Engineer: The target is 7,8-dihydroneopterin aldolase from Marinicella: MDAITIENFRADTTIGVHDWEQQQKQPIIVNLRLECDCQEAADSDNIADALDYFTLTEHLKAFLAHNKCALIEYLAQQLIDEIFKVFPKVMAIDLHLQKPEAINNALVGVKLHRQR

The starting minibinder is: SEEAALIERIAELSEQIAEAEAIIEAAGGGATEDQREDLEGLRFMRRIPRNQLRRVRRRLRNQ

Computed backbone of the complex, before any changes:
């Protein structure tokens, strides 16, 4: 299946089980593989026929800025649900969400795969 | 359908906007900047699925 990739998308969100995490935003890193049929855009060179990854990333930035939750598994599922709801061309999603400030000596993250 | 999913998401955001508006109205001029920014952010978020819905409906009319 054809796919659009978005790598190292950085955004700030409220995420974590501790009270101090819920009172501030922290950076996350999101990697996305968005399965969609690219044939029409490849034939036409017309943005109207493509997955609009700029609009998608602006939407996710706003979504994350207003998000408050505890678990990265939950946030990752919410991001996937949001993409499916707002971007009909996307048929399947691989998502890797990383929380770089969670642990001093490690890069903790979650990987989810979901289909429509 | 594409249309149905967009309608549902717009409705969800509209409910959240109404809740945020009620909080600001109840504060009677004492609303915090965070509360006003939250409402602005929700309104911005709703614009995108609204724009997508208009595109879907235009495409359907032209078929």
């Amino acid at each position: 299946m054809d796919a659009i990739t978005i790598e190292n998308f950085r955004a700030d969100t409220t995420i974590g089980v501790h009270d101090w995490e819920q009172q501030q935003k922290q950076p996350i890193i999101v990697n996305l593989r968005l399965e969609c049929d690219c044939q029409e855009a490849a034939d036409s060179d017309n943005i109207a026929d493509a997955l609009d990854y700029f609009t998608l990333t602006e939407h996710l930035k706003a979504f994350l800025a207003h998000n408050k939750c505890a678990l990265i598994e939950y946030l990752a599922q919410q991001l996937i649900d949001e993409i499916f709801k707002v971007f009909p061309k996307v048929m399947a999603i691989d998502l890797h969400l990383q929380k770089p400030e969670a642990i001093n000596n490690a890069l903790v993250g979650v990987k989810l795969h979901r289909q429509r | 359908s594409e249309e149905a999913a967009l309608i549902e998401r717009i409705a969800e955001l509209s409910e959240q906007i109404a809740e945020a508006e009620a909080i600001i109205e109840a504060a009677g001029g004492g609303a915090t900047e965070d509360q006003r920014e939250d409402l602005e952010g929700l309104r911005f978020m709703r614009r995108i699925p609204r724009n997508q819905l208009r595109r879907v409906r235009r495409r359907l009319r032209n078929q």

Analyst: All structures and changes in binding discussed here are computed predictions, unconfirmed by measurement.

Engineer: What does I48V do in the binder's second helix?

Analyst: It gives a better predicted binder and becomes the baseline. I48 rests against the target's T55, H59 and F87, and valine keeps those contacts while adding V86. The shorter branched side chain may fit this patch more comfortably.

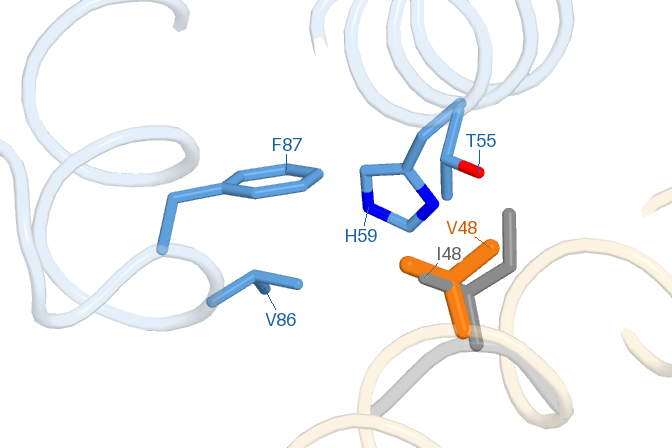
I48V beside target T55, H59, V86 and F87, with the old side chain gray, the new one orange and target residues blue. Dashes in these pictures mark polar contacts in a single prediction; the discussion ignores those that don't recur across predictions.

Engineer: What about Q52K, a turn further along?

Analyst: That variant is far inferior by the score and is dropped. Q52 lies against target V86 and F87, whereas the lysine variant has no reliably predicted placement. A positive charge probably suits those nonpolar neighbours badly.

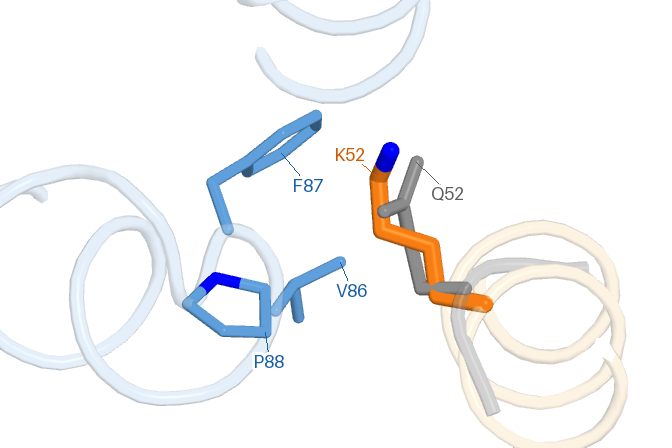
Q52K with target V86, F87 and P88.

Engineer: And R9Y in the first helix with R55L in the second?

Analyst: The pair makes a poorer predicted binder, so the baseline stays. Tyrosine hydrogen-bonds to target E82 and touches K85 and V86, but gives up R9's salt bridge to E82. L55 loses arginine's faint contact with target D52. The missing charge pair is a plausible cause, though neither edit is isolated.

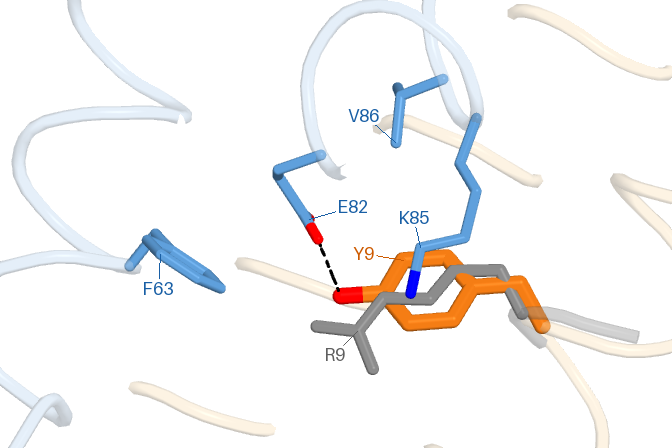
R9Y with target F63, E82, K85 and V86.

Engineer: How does S14N fare in the first helix?

Analyst: It is about level by the score and is not kept. Neither serine nor asparagine holds a steady contact with the target.

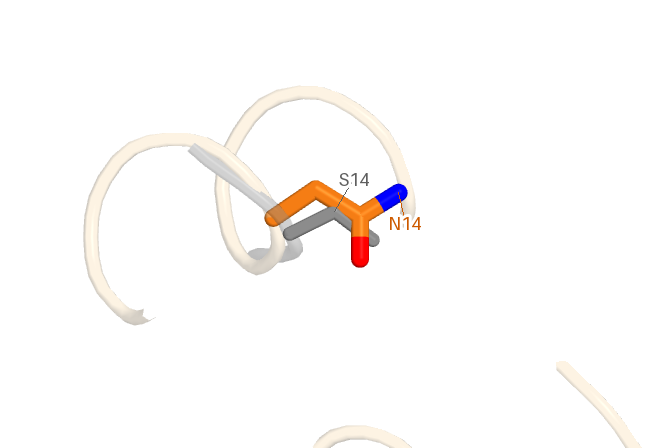
S14N, with no target residue near enough to draw.

Engineer: What happens with D38G and V48I in the second helix?

Analyst: The variant is inferior by the score and is set aside. In the baseline, D38 hydrogen-bonds to target H66, and V48 meets target T55, H59, V86 and F87. The new contacts are uncertain. Isoleucine undoes the earlier gain, and glycine may loosen the helix, but its share is unknown.

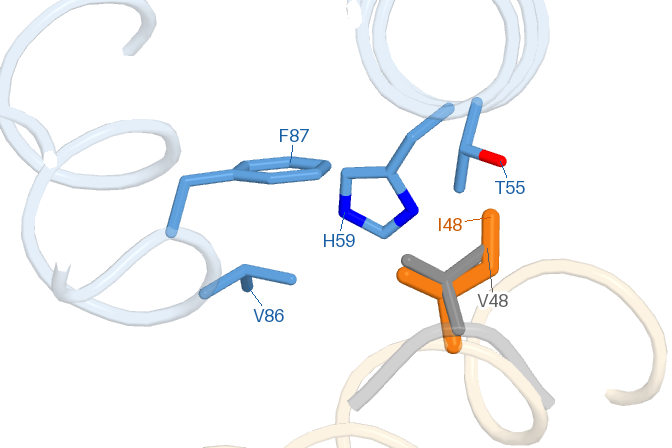
V48I with target T55, H59, V86 and F87.

Engineer: How about E2L in the first helix with L42K in the second?

Analyst: This is a poorer predicted binder, and neither edit stays. Binder E2 leans on target P88, and binder L42 on target H66, but the variant cannot be placed with confidence. Lysine may cover the histidine ring less well than leucine, although E2L could also be responsible.

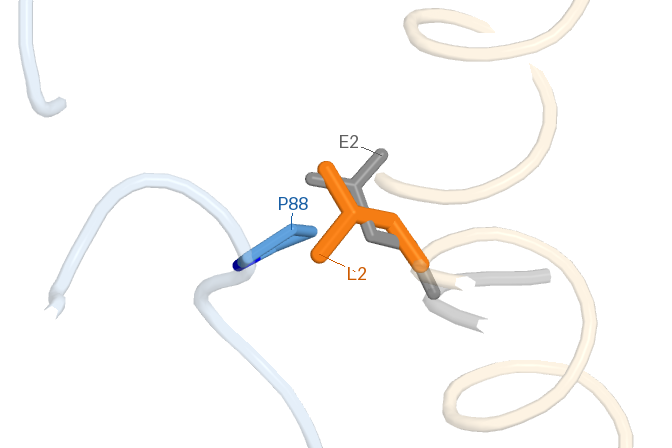
E2L with target P88.

Engineer: What does D38Y do?

Analyst: It yields a comparable predicted binder, so D38 remains. Aspartate's hydrogen bond to target H66 gives way to one involving the backbone, and the tyrosine lies against H66. The two arrangements may be worth about the same.

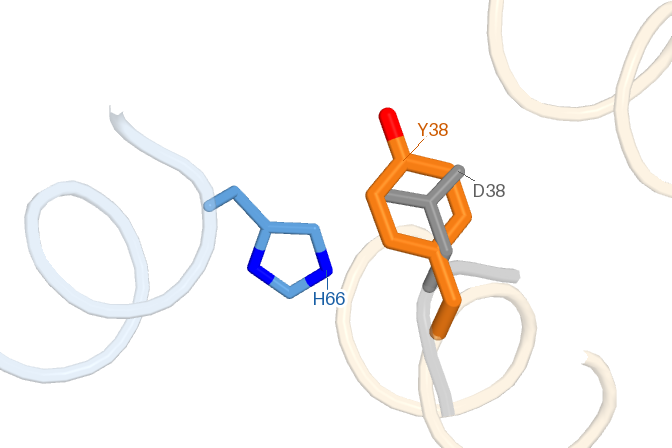
D38Y with target H66.

Engineer: And L42G together with M45E, both in the second helix?

Analyst: They make a far poorer predicted binder and are discarded. L42 covers target H66, while M45 spans target H59, A62, F63 and H66. No trustworthy arrangement emerges for the variant. Removing one hydrophobic side chain and charging the other probably disrupts this patch, though the effects cannot be separated.

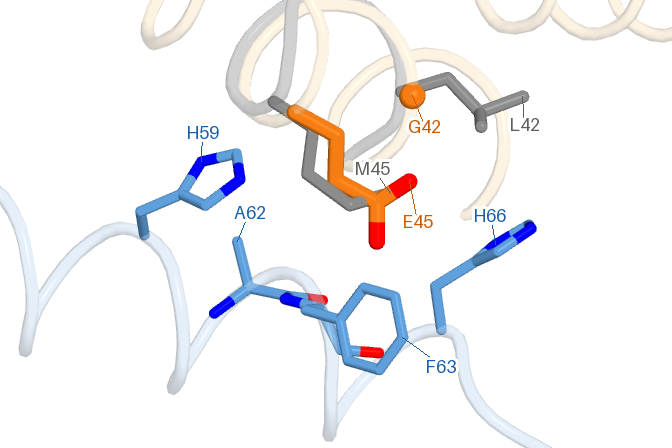
M45E and L42G overlaid on the earlier design's pose, with target H59, A62, F63 and H66.

Engineer: What comes of I7V and Q16D in the first helix?

Analyst: The variant is superior by the score, and both edits join the baseline. Neither position touches the target steadily before or after, so the contacts do not explain the gain, and neither edit can take the credit alone.

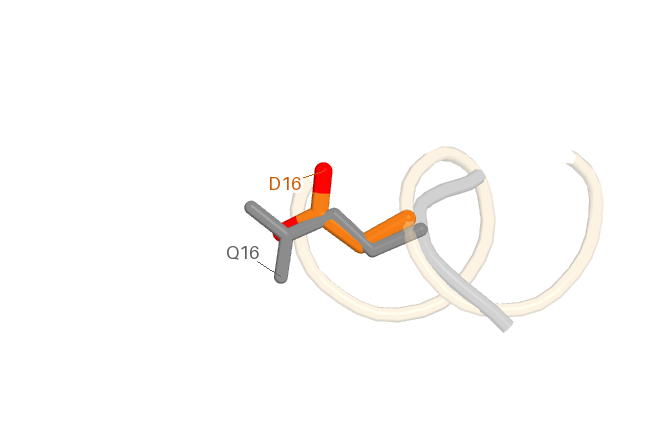
Q16D, with no target residue near enough to draw.

Engineer: What about P49T in the second helix?

Analyst: It produces a far better predicted binder and is carried forward. Threonine sits against target V86, as proline does. Elsewhere, binder F44 shifts from target A62 to H59, binder R9 leaves target K85, and binder M45 leaves target H66. Proline lacks the backbone NH needed for helical hydrogen bonding, so replacing it may let the helix settle more favorably.

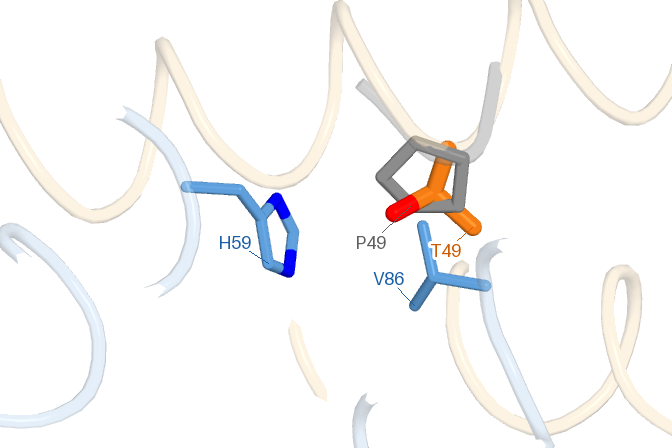
P49T with target H59 and V86.

Engineer: How do F44Y and R55E fare in that helix?

Analyst: By the score they change little, and the baseline stands. Tyrosine keeps phenylalanine's contacts with target E58 and H59, suggesting that either ring serves. E55 loses a glancing contact with target A48, and binder R59 comes near the similarly charged target K89.

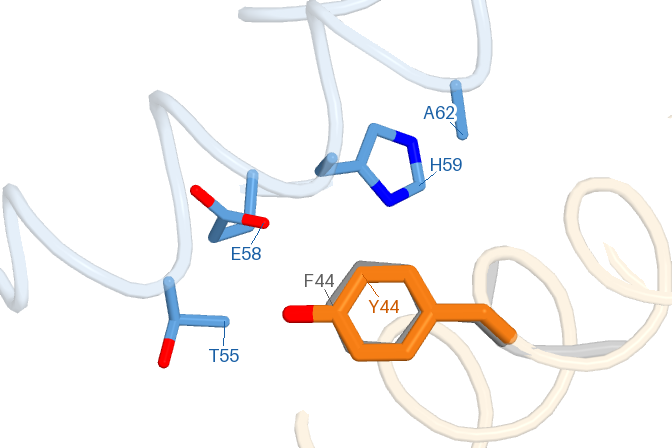
F44Y with target T55, E58, H59 and A62.

Engineer: And D16E?

Analyst: It is an equivalent predicted binder, so D16 stays. Aspartate only grazes target H66, while the longer glutamate hydrogen-bonds to it. Competition from water may leave that bond with little net value.

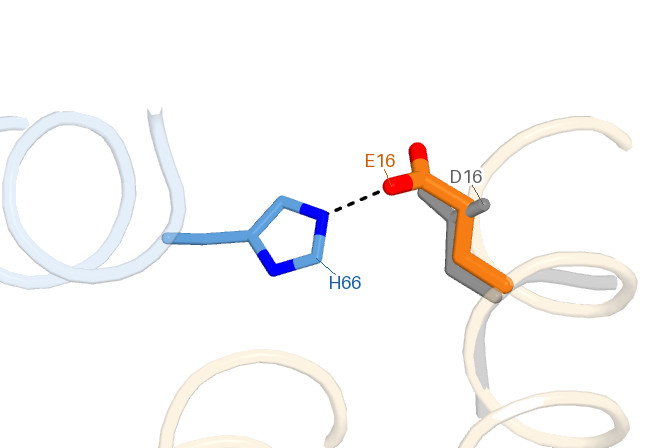
D16E with target H66.

Engineer: What does L42T do?

Analyst: The result is inferior by the score, and leucine is retained. L42 lies against target H66, which threonine scarcely reaches, although binder D38 now presses against that histidine. This single edit suggests that position 42 benefits from a longer nonpolar side chain.

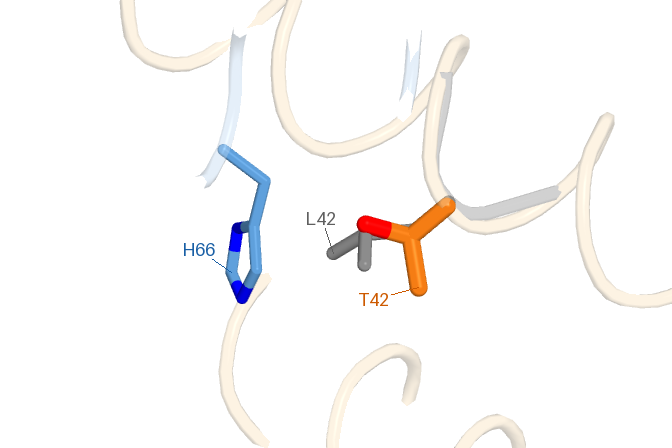
L42T with target H66.

Engineer: How about E12I in the first helix with V56L in the second?

Analyst: The pair roughly ties with the baseline by the score and is not adopted. I12 loses a marginal contact with target K85, while L56 meets target P88 more fully than valine does. Binder R55 gains a hydrogen bond to the backbone of target A50, and binder F44 loses target H59. The gains and losses may cancel.

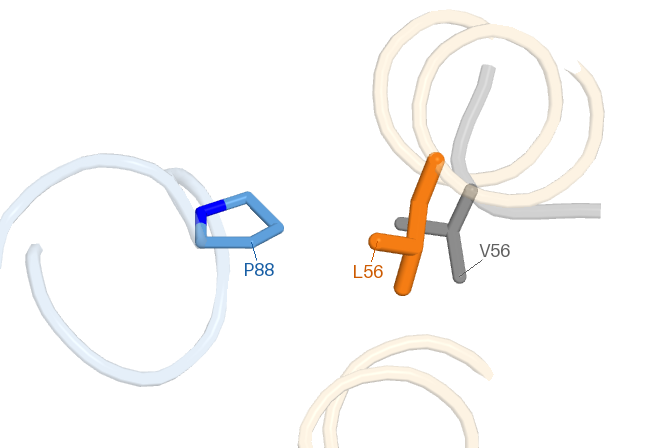
V56L with target P88.

Engineer: What happens with R55N?

Analyst: It is a similar predicted binder, leaving the baseline as it is. Arginine only brushes target A48 and asparagine has no lasting contact, so this position seems to contribute little.

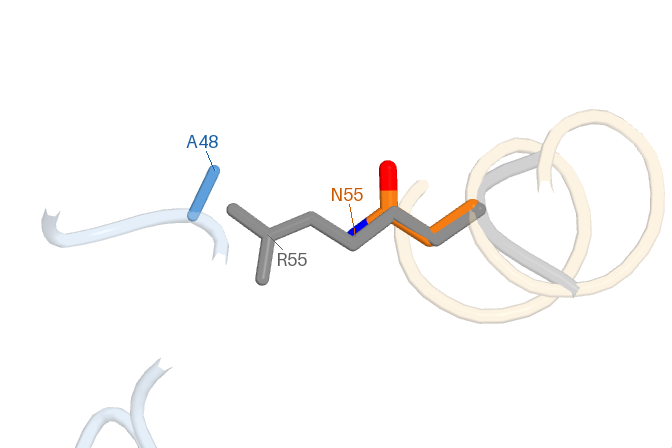
R55N with target A48.

Engineer: And G41S in the second helix?

Analyst: That variant is about even by the score and is not kept. Serine rests on target A62, which glycine hardly touches. Binder M45 regains target H66 while binder F44 loses target H59, so there appears to be room for a small side chain without net benefit.

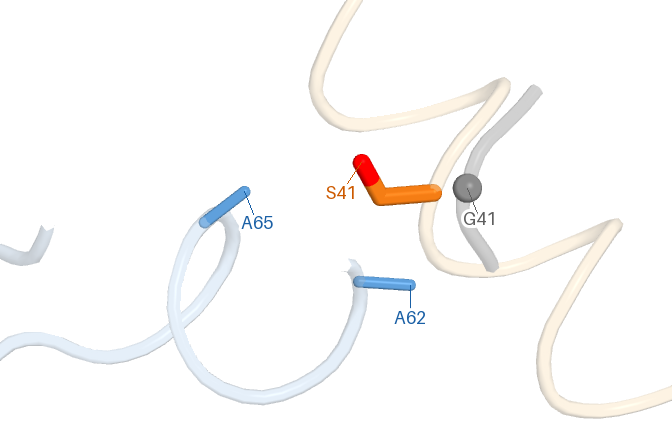
G41S with target A62 and A65.

Engineer: What do L42Q and T49L do together?

Analyst: They give a far poorer predicted binder and are rejected. In the baseline, L42 meets target H66 and T49 meets target V86, but how the variant docks is unresolved. Glutamine may weaken the nonpolar contact, in line with L42T, and leucine may be too bulky at 49. Neither edit is tested alone.

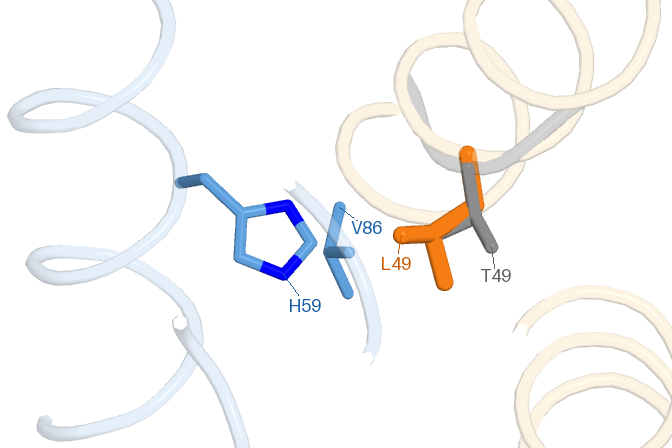
T49L overlaid on the earlier design's pose, with target H59 and V86.

Engineer: Which design is best overall?

Analyst: The one carrying I7V, Q16D, I48V and P49T. It is a far better predicted binder than the start, and its interface is modelled with confidence. Its sequence is: SEEAALVERIAELSEDIAEAEAIIEAAGGGATEDQREDLEGLRFMRRVTRNQLRRVRRRLRNQ

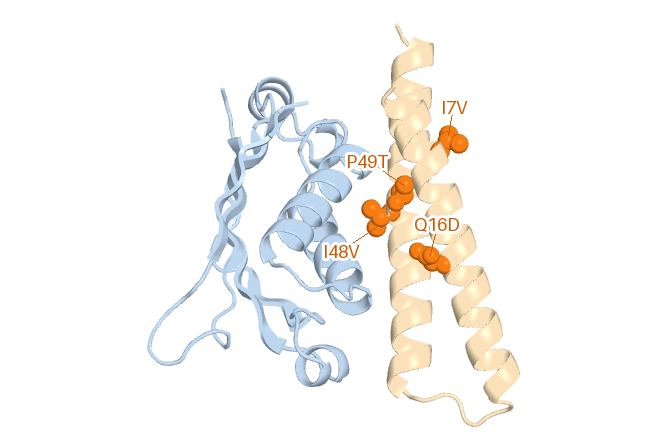
The whole final complex, with the target pale blue, the binder pale orange and side chains that differ from the start as orange spheres.

Engineer: What does this target want from a binder?

Analyst: The predictions favor a largely nonpolar face on the binder's second helix. Leucine at 42 covers target H66, an aromatic ring at 44 meets target E58 and H59, and methionine at 45 spans target H59, A62 and F63. Further along, they favor uncharged side chains of modest size: valine over isoleucine at 48 against target T55, H59 and F87, threonine over proline at 49 against target V86, and glutamine over lysine at 52 against target V86 and F87.

Around that face, binder R9 forms a salt bridge with target E82, and binder D38 hydrogen-bonds to target H66, though tyrosine does about as well at 38. Binder E2 and L6 rest on target P88 and V86, respectively.

The predictions argue against proline at binder position 49, lysine at 52 and a small or polar residue at 42. Paired edits also suggest caution about a charge at 45, bulk at 49, glycine at 38 and losing the arginine at 9. Extra contacts at the margins, from binder positions 16, 41 or 56, bring no clear predicted gain.